Designing a nanobody against a Lachnospiraceae lysozyme

The target is a protein annotated as a lysozyme from the bacterial family Lachnospiraceae, and the sequence used may be just one domain of it. The site is mostly helical, flanked by a strand and a loop, and mixes hydrophobic, polar and charged side chains. The binder is a 125-residue nanobody. All structures and binding effects described here are computed, not measured.

Target sequence: MIDVRRAVIKLDGFAEDDAEDIRRCLMTLYSVRVGEQPLDRDFGIDNSFLDRPVNIAKNLFALEVIEKTKKYEKRAEVDKVEYEFQKTGQMIPIIYLKKRGDEA

Starting nanobody: QVQLVESGGGVVQPGRSLRLSCAASGSVSSLKIMGWYRQAPGKQRELVASIVIAISQTNYADSVKGRFTISRDNSKNTMYLQMNSLKPEDTAVYYCYALDIDGFRGGDVTGNSYWGQGTQVTVSS

A model of the two together, with the target as the first chain:
Amino acid sequence: MIDVRRAVIKLDGFAEDDAEDIRRCLMTLYSVRVGEQPLDRDFGIDNSFLDRPVNIAKNLFALEVIEKTKKYEKRAEVDKVEYEFQKTGQMIPIIYLKKRGDEA
Amino acid sequence: QVQLVESGGGVVQPGRSLRLSCAASGSVSSLKIMGWYRQAPGKQRELVASIVIAISQTNYADSVKGRFTISRDNSKNTMYLQMNSLKPEDTAVYYCYALDIDGFRGGDVTGNSYWGQGTQVTVSS
């Protein structure tokens, strides 16, 4: 099962000050469940798919992370999403992000 | 409106290779995920390999890791499954699969799923 709350964020190509700010924003974005923010119910990750078979869940999680990062953190874009298996049977997502391209 | 057409199935001996192709046509720019499912007689359909198109990231079932490789040719809207070191347990009908997903709410995936006709792969001595 994917443990979204323990997600690891890997930033590449950011200035140190930007990296710290972006990391904090992304940690908040990925830790909030969709619907928990009364002023913006789309903010956060919809994790209702996490009970699906693991290979399907990985695909849907990657799509959700890509879409929410695109919407809520304009300075970054997802490069890849990897997973580390835990002895408990859980998977910790490792989300790699780079500076958003020349989309200005 | 996406159409998927598979090819490349056949009968092979254990240890041999096959390459499946899936040609996609229609509104292909809307697709978010493509992949391959298979269904052996008496078993449930299972995901074999997939690609998240936006980041070209692949995922594989444990039973095929290291032996199968999914790839996609954007210029031809064609997806491939290279199947190496085939085993009798790989015998199944293989289906090309695509998903035009808008999102999900309450466990429901919004968008359309598309399936090919299936191509038989038989691995026997």

Residues are numbered sequentially along each chain, not by an antibody scheme. The target's helical face runs from N55 to E67, the strand from V78 to E82, and the loop includes D46, S48 and R52. The nanobody meets this surface with its three CDR loops and some framework. Both chains have an N59, so that residue always carries its owner's name. Each round makes one mutation in the parent, meaning the best design so far, and compares the two.

Round 1 tries G107T in CDR3, which performs on a par with the parent in silico. The glycine's backbone makes a hydrogen bond to the target's S48, whereas the threonine has no lasting contact with the target. That bond therefore seems dispensable. The parent keeps G107.

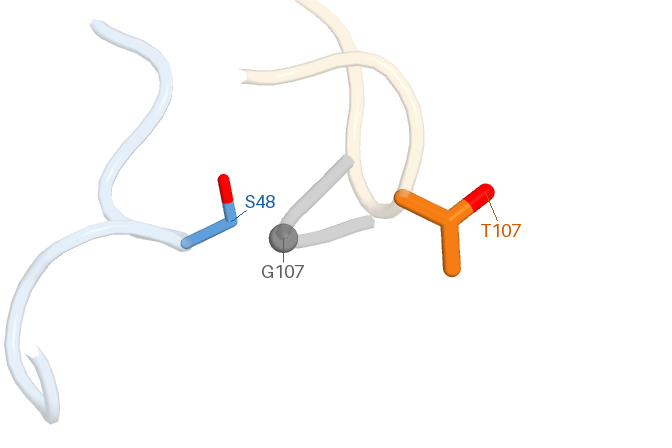
G107T near the target's S48, with the old side chain in gray, the new one in orange and target residues in blue. Here and below, any dashes link polar atoms that lie close in one sampled model; the description keeps to bonds found in a majority of the models.

In round 2, the CDR3 mutation I101K outperforms the parent in silico. Isoleucine rests against the target's L63. Lysine keeps that contact and adds a salt bridge to the target's E64. Its hydrocarbon stem and charged tip plausibly suit a spot where a leucine lies beside an acid. K101 is carried forward.

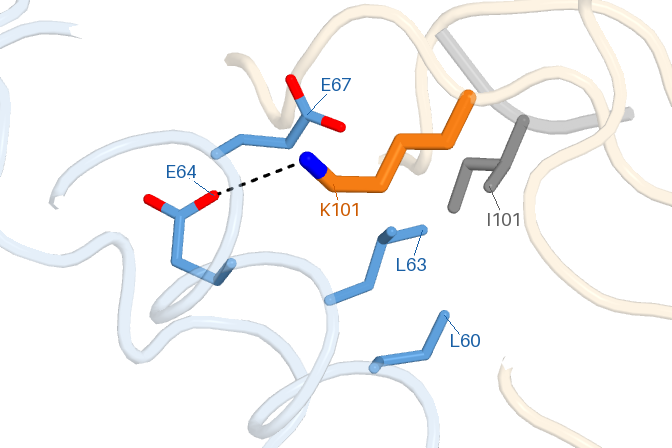
I101K with the target's L60, L63, E64 and E67.

Round 3 brings L99A, also in CDR3, and the variant outperforms its parent in silico. The leucine only grazes the target's L60 and L63, and alanine makes no consistent contact. Elsewhere, the binder's L47 trades packing against the target's N55 for a backbone hydrogen bond to it, and its F104 moves from the target's D46 to I56. The binder's I55 gains the target's V78, while its K32 leaves L63. Removing bulk may let the neighbours settle more comfortably. A99 joins the parent.

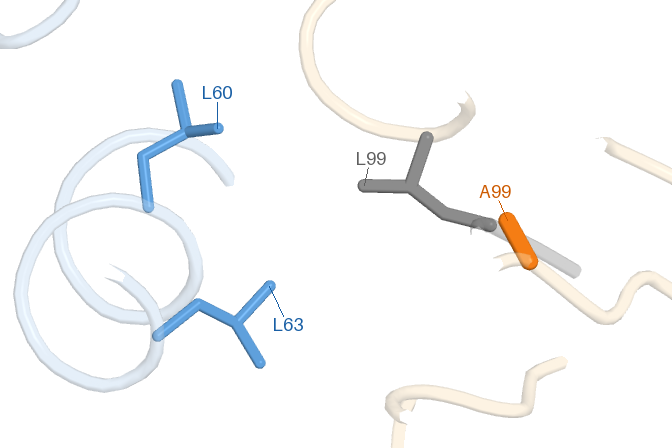
L99A beside the target's L60 and L63.

V52I, in CDR2, outperforms the parent in silico in round 4. Valine touches the target's N59 and L63, but isoleucine touches only L63, and the binder's A54 loses its packing against the target's I66. The extra carbon might fit the leucine better, though the contacts alone do not explain the gain. I52 is kept.

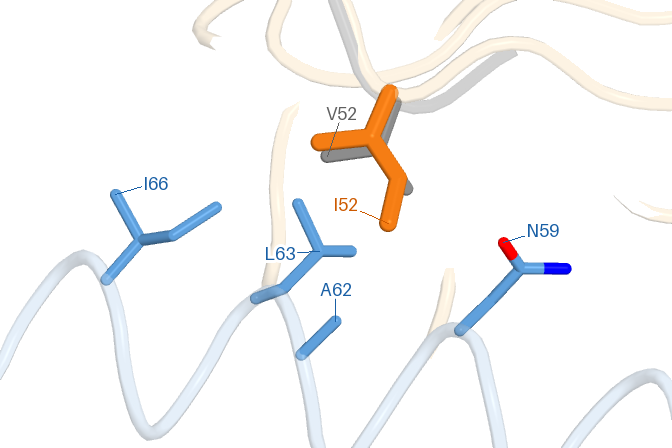
V52I among the target's N59, A62, L63 and I66.

Round 5 tests R105K in CDR3 and finds the variant level with the parent in silico. In the current parent, the arginine forms a salt bridge with the target's D46, makes a backbone hydrogen bond to R52 and lies along L60. Lysine preserves all of this and adds a hydrogen bond to the target's S48. Either long, positive side chain appears to serve, and R105 stays.

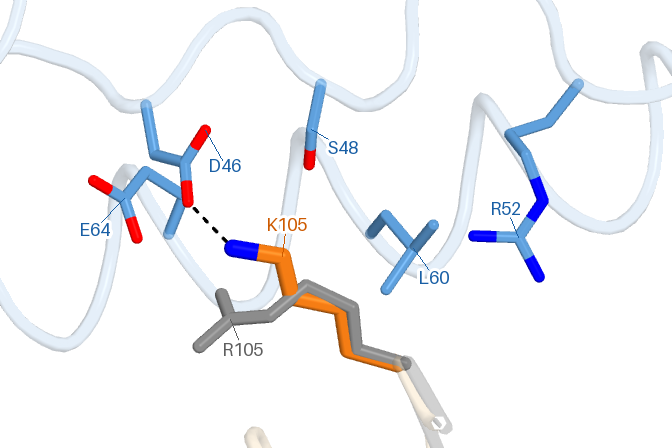
R105K with the target's D46, S48, R52, L60 and E64.

With K101Y, in round 6, the design underperforms in silico. By now the lysine touches the target's L63 and E67 and forms salt bridges with both E64 and E67. Tyrosine lies against all of these and hydrogen-bonds to E64, but it has no charge to pair with them. The binder's K32 picks up a salt bridge to E67, while its L47 and F104 lose the target's I56. Since lysine beats both isoleucine and tyrosine, positive charge is the likely advantage. K101 remains.

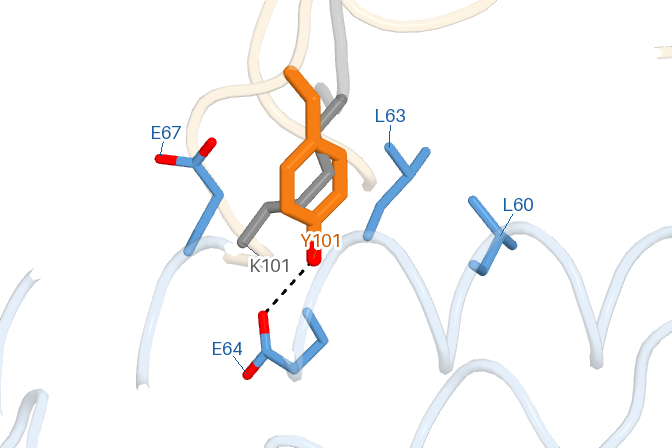
K101Y facing the target's L60, L63, E64 and E67.

Round 7 makes S50R in CDR2, which underperforms in silico by a wide margin. Arginine, like serine, hydrogen-bonds to the target's N59. Around it, however, the binder's L47 loses the target's I56, its I52 loses L63 and its R105 loses the backbone bond to R52, although K32 regains L63. The long side chain probably crowds a closely fitted part of the interface. The parent retains S50.

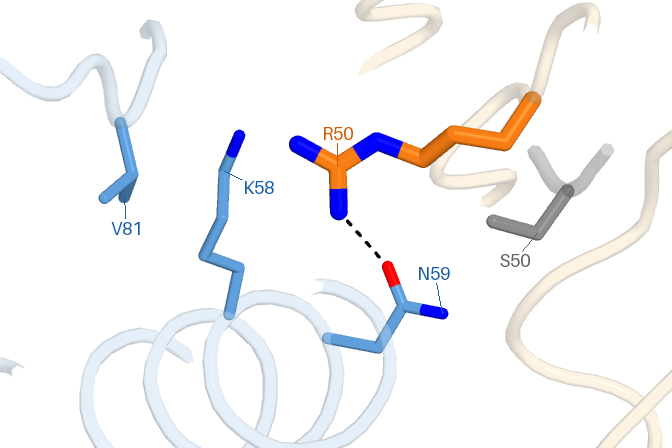
S50R near the target's K58, N59 and V81.

A54W, the CDR2 mutation of round 8, underperforms severely in silico. The alanine just brushes the target's I66. With tryptophan, the binder cannot be placed on the target reliably, so there are no new contacts to interpret. The large ring system may have no room here, or it may distort the loop. A54 stays.

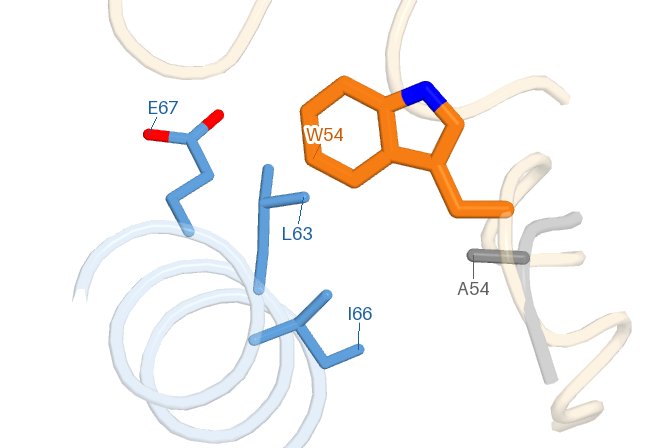
A54W beside the target's L63, I66 and E67.

In round 9, Q57Y in CDR2 greatly underperforms the parent in silico. Glutamine lies against K80 and V81 on the target's strand and hydrogen-bonds to the backbone of V81. Tyrosine touches V81 and Y83 but gives up K80 and the hydrogen bond. The binder's I33 also loses the target's L63, and new contacts from its I52 and N59 do not compensate. An amide is well suited to pairing with exposed backbone, which may be what this position needs. Q57 is retained.

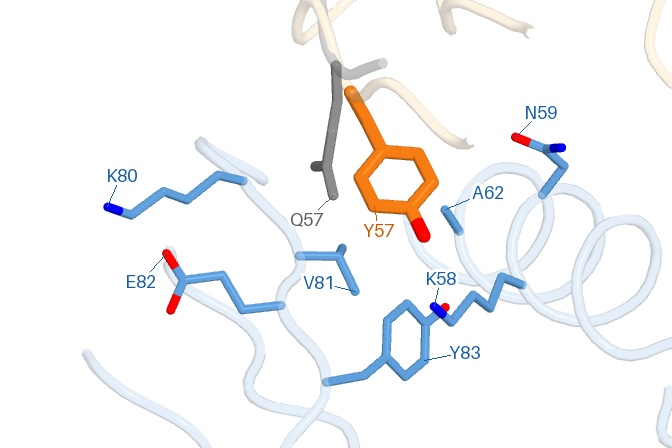
Q57Y with the target's K58, N59, A62 and the stretch from K80 to Y83.

Round 10 introduces S50H, and the variant underperforms heavily in silico. The hydrogen bond to the target's N59 survives, but the binder's I33 and I52 both come away from the target's L63, and its L47 leaves I56. As with arginine, a larger residue seems to keep the local bond at the expense of the surrounding packing. The mutation is dropped.

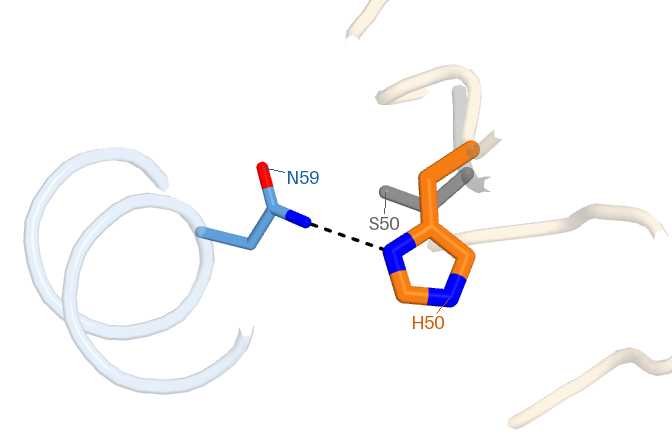
S50H next to the target's N59.

Round 11 tests I33L in CDR1, which underperforms sharply in silico. Both isomers touch the target's N59 and L63. With leucine, though, the binder's I52 and K101 lose L63, and K101 also loses its salt bridge to E64. Gains at the target's N55 and F49 do not make up for this. Moving the branch point one carbon outward apparently upsets the group of side chains around L63, so a chemically conservative swap need not be a harmless one. The parent keeps I33.

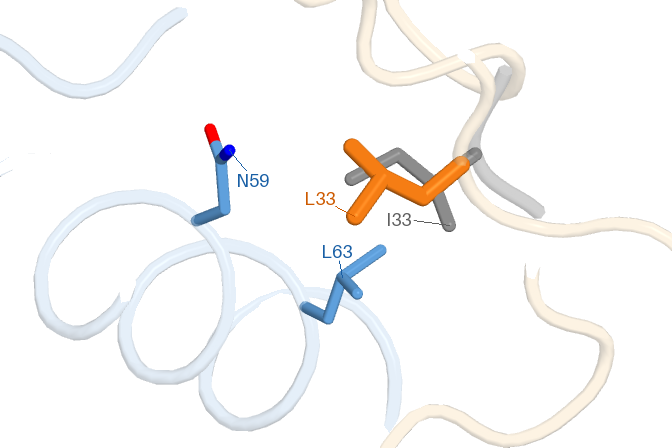
I33L against the target's N59 and L63.

Q57K underperforms drastically in silico in round 12. Glutamine holds the target's K80 and V81, whereas the lysine variant yields no trustworthy model of the complex. Repulsion from K80 is conceivable, but neutral tyrosine also fares badly, so losing the amide's fit to the strand is the simpler inference. Q57 stays.

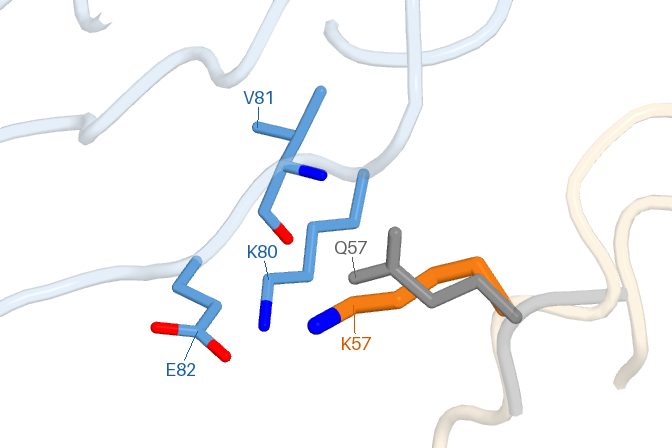
Q57K laid onto the parent's pose, with the target's K80, V81 and E82.

In round 13, I52F leaves the design underperforming substantially in silico. Isoleucine contacts the target's L63, while phenylalanine spreads across the target's N59, A62, L63 and I66. Meanwhile the binder's I55 loses the target's D79, and its R105 loses L60. The ring may be too big, gaining contacts of its own while displacing others at both ends of the site. I52 is retained.

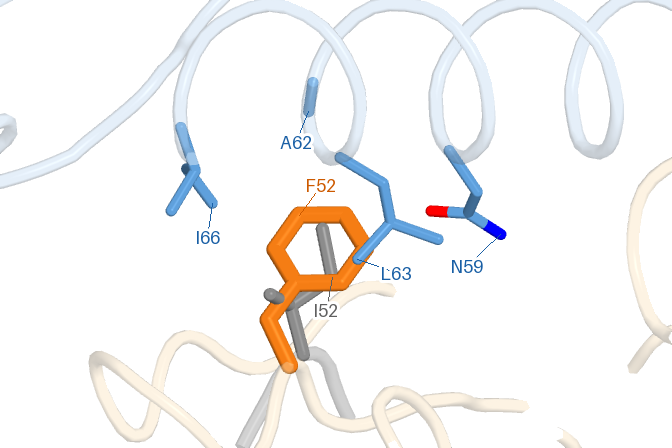
I52F among the target's N59, A62, L63 and I66.

Round 14 tries R105F, and it underperforms in silico by a large amount. Phenylalanine keeps the contact with the target's L60 and adds F49, but the salt bridge to D46 and the backbone bond to R52 disappear. Given that lysine is tolerated, the position seems to need a flexible, positively charged side chain more than extra hydrophobic surface. R105 remains.

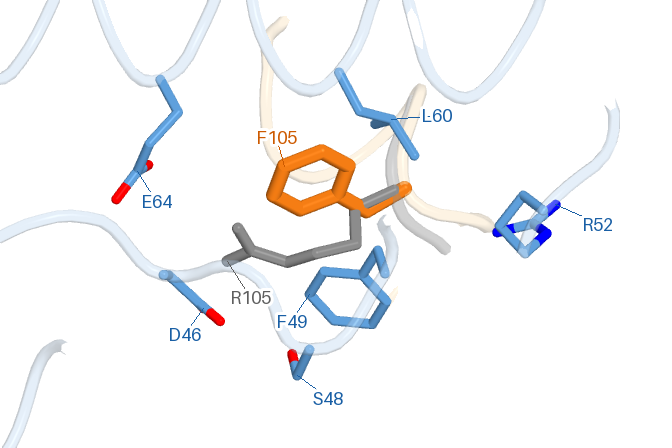
R105F with the target's D46, S48, F49, R52, L60 and E64.

The variant in round 15, F104I in CDR3, strongly underperforms in silico. The phenylalanine covers the target's I56, N59 and L60, whereas isoleucine reaches only L63. The neighbouring R105 loses its hold on the target's R52 and L60, and the binder's L47 slips from I56 to N55. The broad ring probably both fills this patch and positions the rest of the loop. The parent keeps F104.

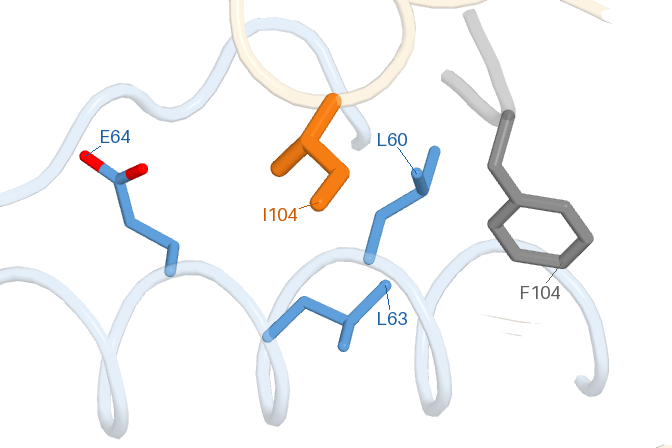
F104I with the old binder laid onto the new pose, near the target's L60, L63 and E64.

For S50D, in round 16, the result is a design that underperforms in silico, though less than the arginine and histidine variants. Aspartate also keeps the hydrogen bond to the target's N59. Once more the binder's I33 and I52 lose L63 and its L47 loses I56, despite new contacts with the target's N55 and N59. Replacements of differing charge all disturb much the same packing, which points to size as the main constraint. S50 stays.

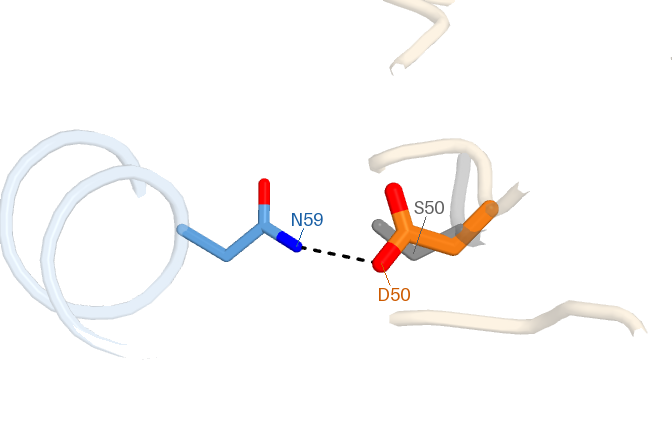
S50D next to the target's N59.

Round 17 makes N59K in the binder's CDR2, which underperforms far below the parent's level in silico. The asparagine hydrogen-bonds to the backbone of the target's N55. Lysine loses that bond and instead lies against the target's K58, which is already close to the binder's K65. Both the missing bond and the gathering of positive charge could contribute. The binder keeps its N59.

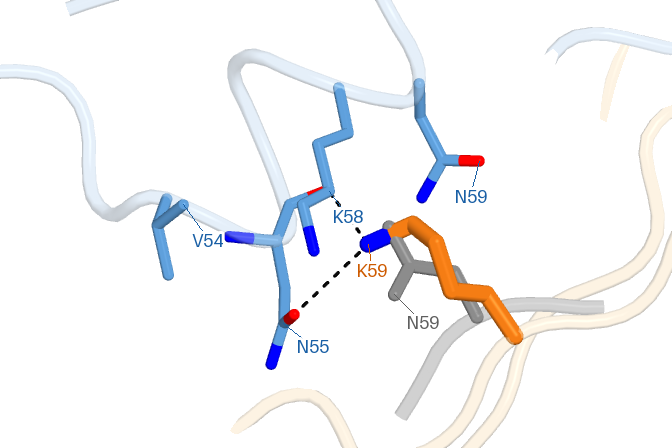
The binder's N59K near the target's V54, N55, K58 and N59.

In round 18, I52P underperforms dramatically in silico. Isoleucine sits against the target's L63, but with proline no dependable placement of the binder emerges. Proline has less reach, lacks a backbone NH and restricts the chain, so it may deform CDR2. I52 stays.

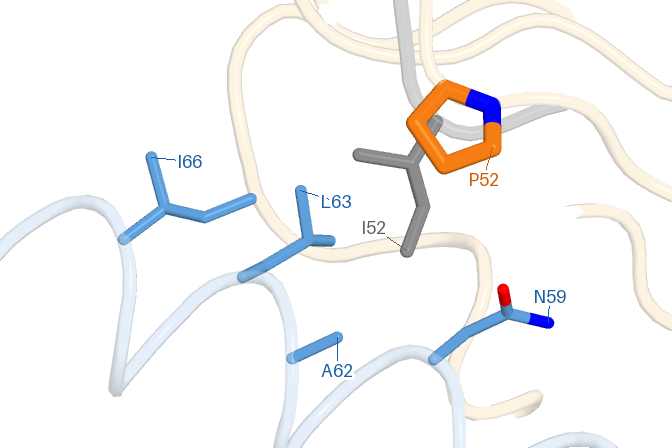
I52P laid onto the parent's pose, with the target's N59, A62, L63 and I66.

The best design overall is the one reached in round 4, carrying V52I, L99A and I101K. It outperforms the starting nanobody by a wide margin in silico, and its interface is predicted with confidence.

Final nanobody: QVQLVESGGGVVQPGRSLRLSCAASGSVSSLKIMGWYRQAPGKQRELVASIIIAISQTNYADSVKGRFTISRDNSKNTMYLQMNSLKPEDTAVYYCYAADKDGFRGGDVTGNSYWGQGTQVTVSS

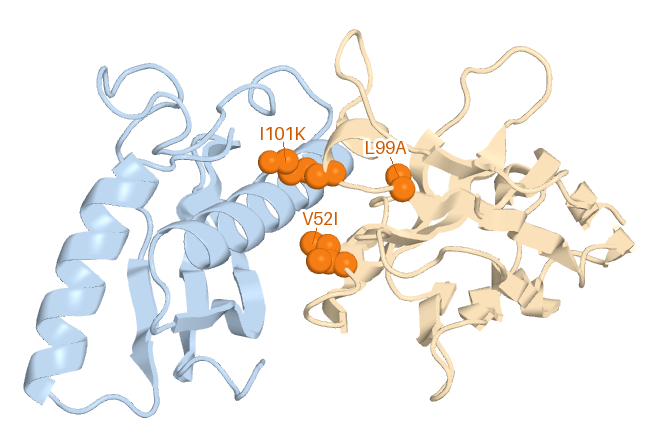
The final complex, with the target in pale blue, the binder in pale orange and the side chains that differ from the start as orange spheres.

The predictions favor a binder that fits closely around the hydrophobic residues of the target's helical face. The target's L63 is best met by isoleucines at binder positions 33 and 52 and by the stem of K101, while the patch around I56 and L60 prefers the aromatic ring of the binder's F104. Binder positions 50, 54 and 99 do best with small side chains: a serine to bond with the target's N59, and alanine at the other two.

Around that core, the predictions favor positive charge where the target is acidic, with lysine at 101 for E64 and E67, and arginine or lysine at 105 for D46. Where the target offers backbone, they favor neutral amides, with the binder's Q57 for V81 and its N59 for N55. The binder's L47 and I55 also make contact, but go untested, and position 107 accepts glycine or threonine.

The changes to avoid, on these predictions, are added bulk at 50 and 54, an aromatic ring or proline at 52, leucine at 33, a smaller aliphatic residue at 104, neutral replacements at 101 and 105, and the loss of either amide, as when lysine is placed beside the target's K58 or K80. A side chain that keeps or extends its own contacts can still weaken predicted binding if it costs its neighbours theirs.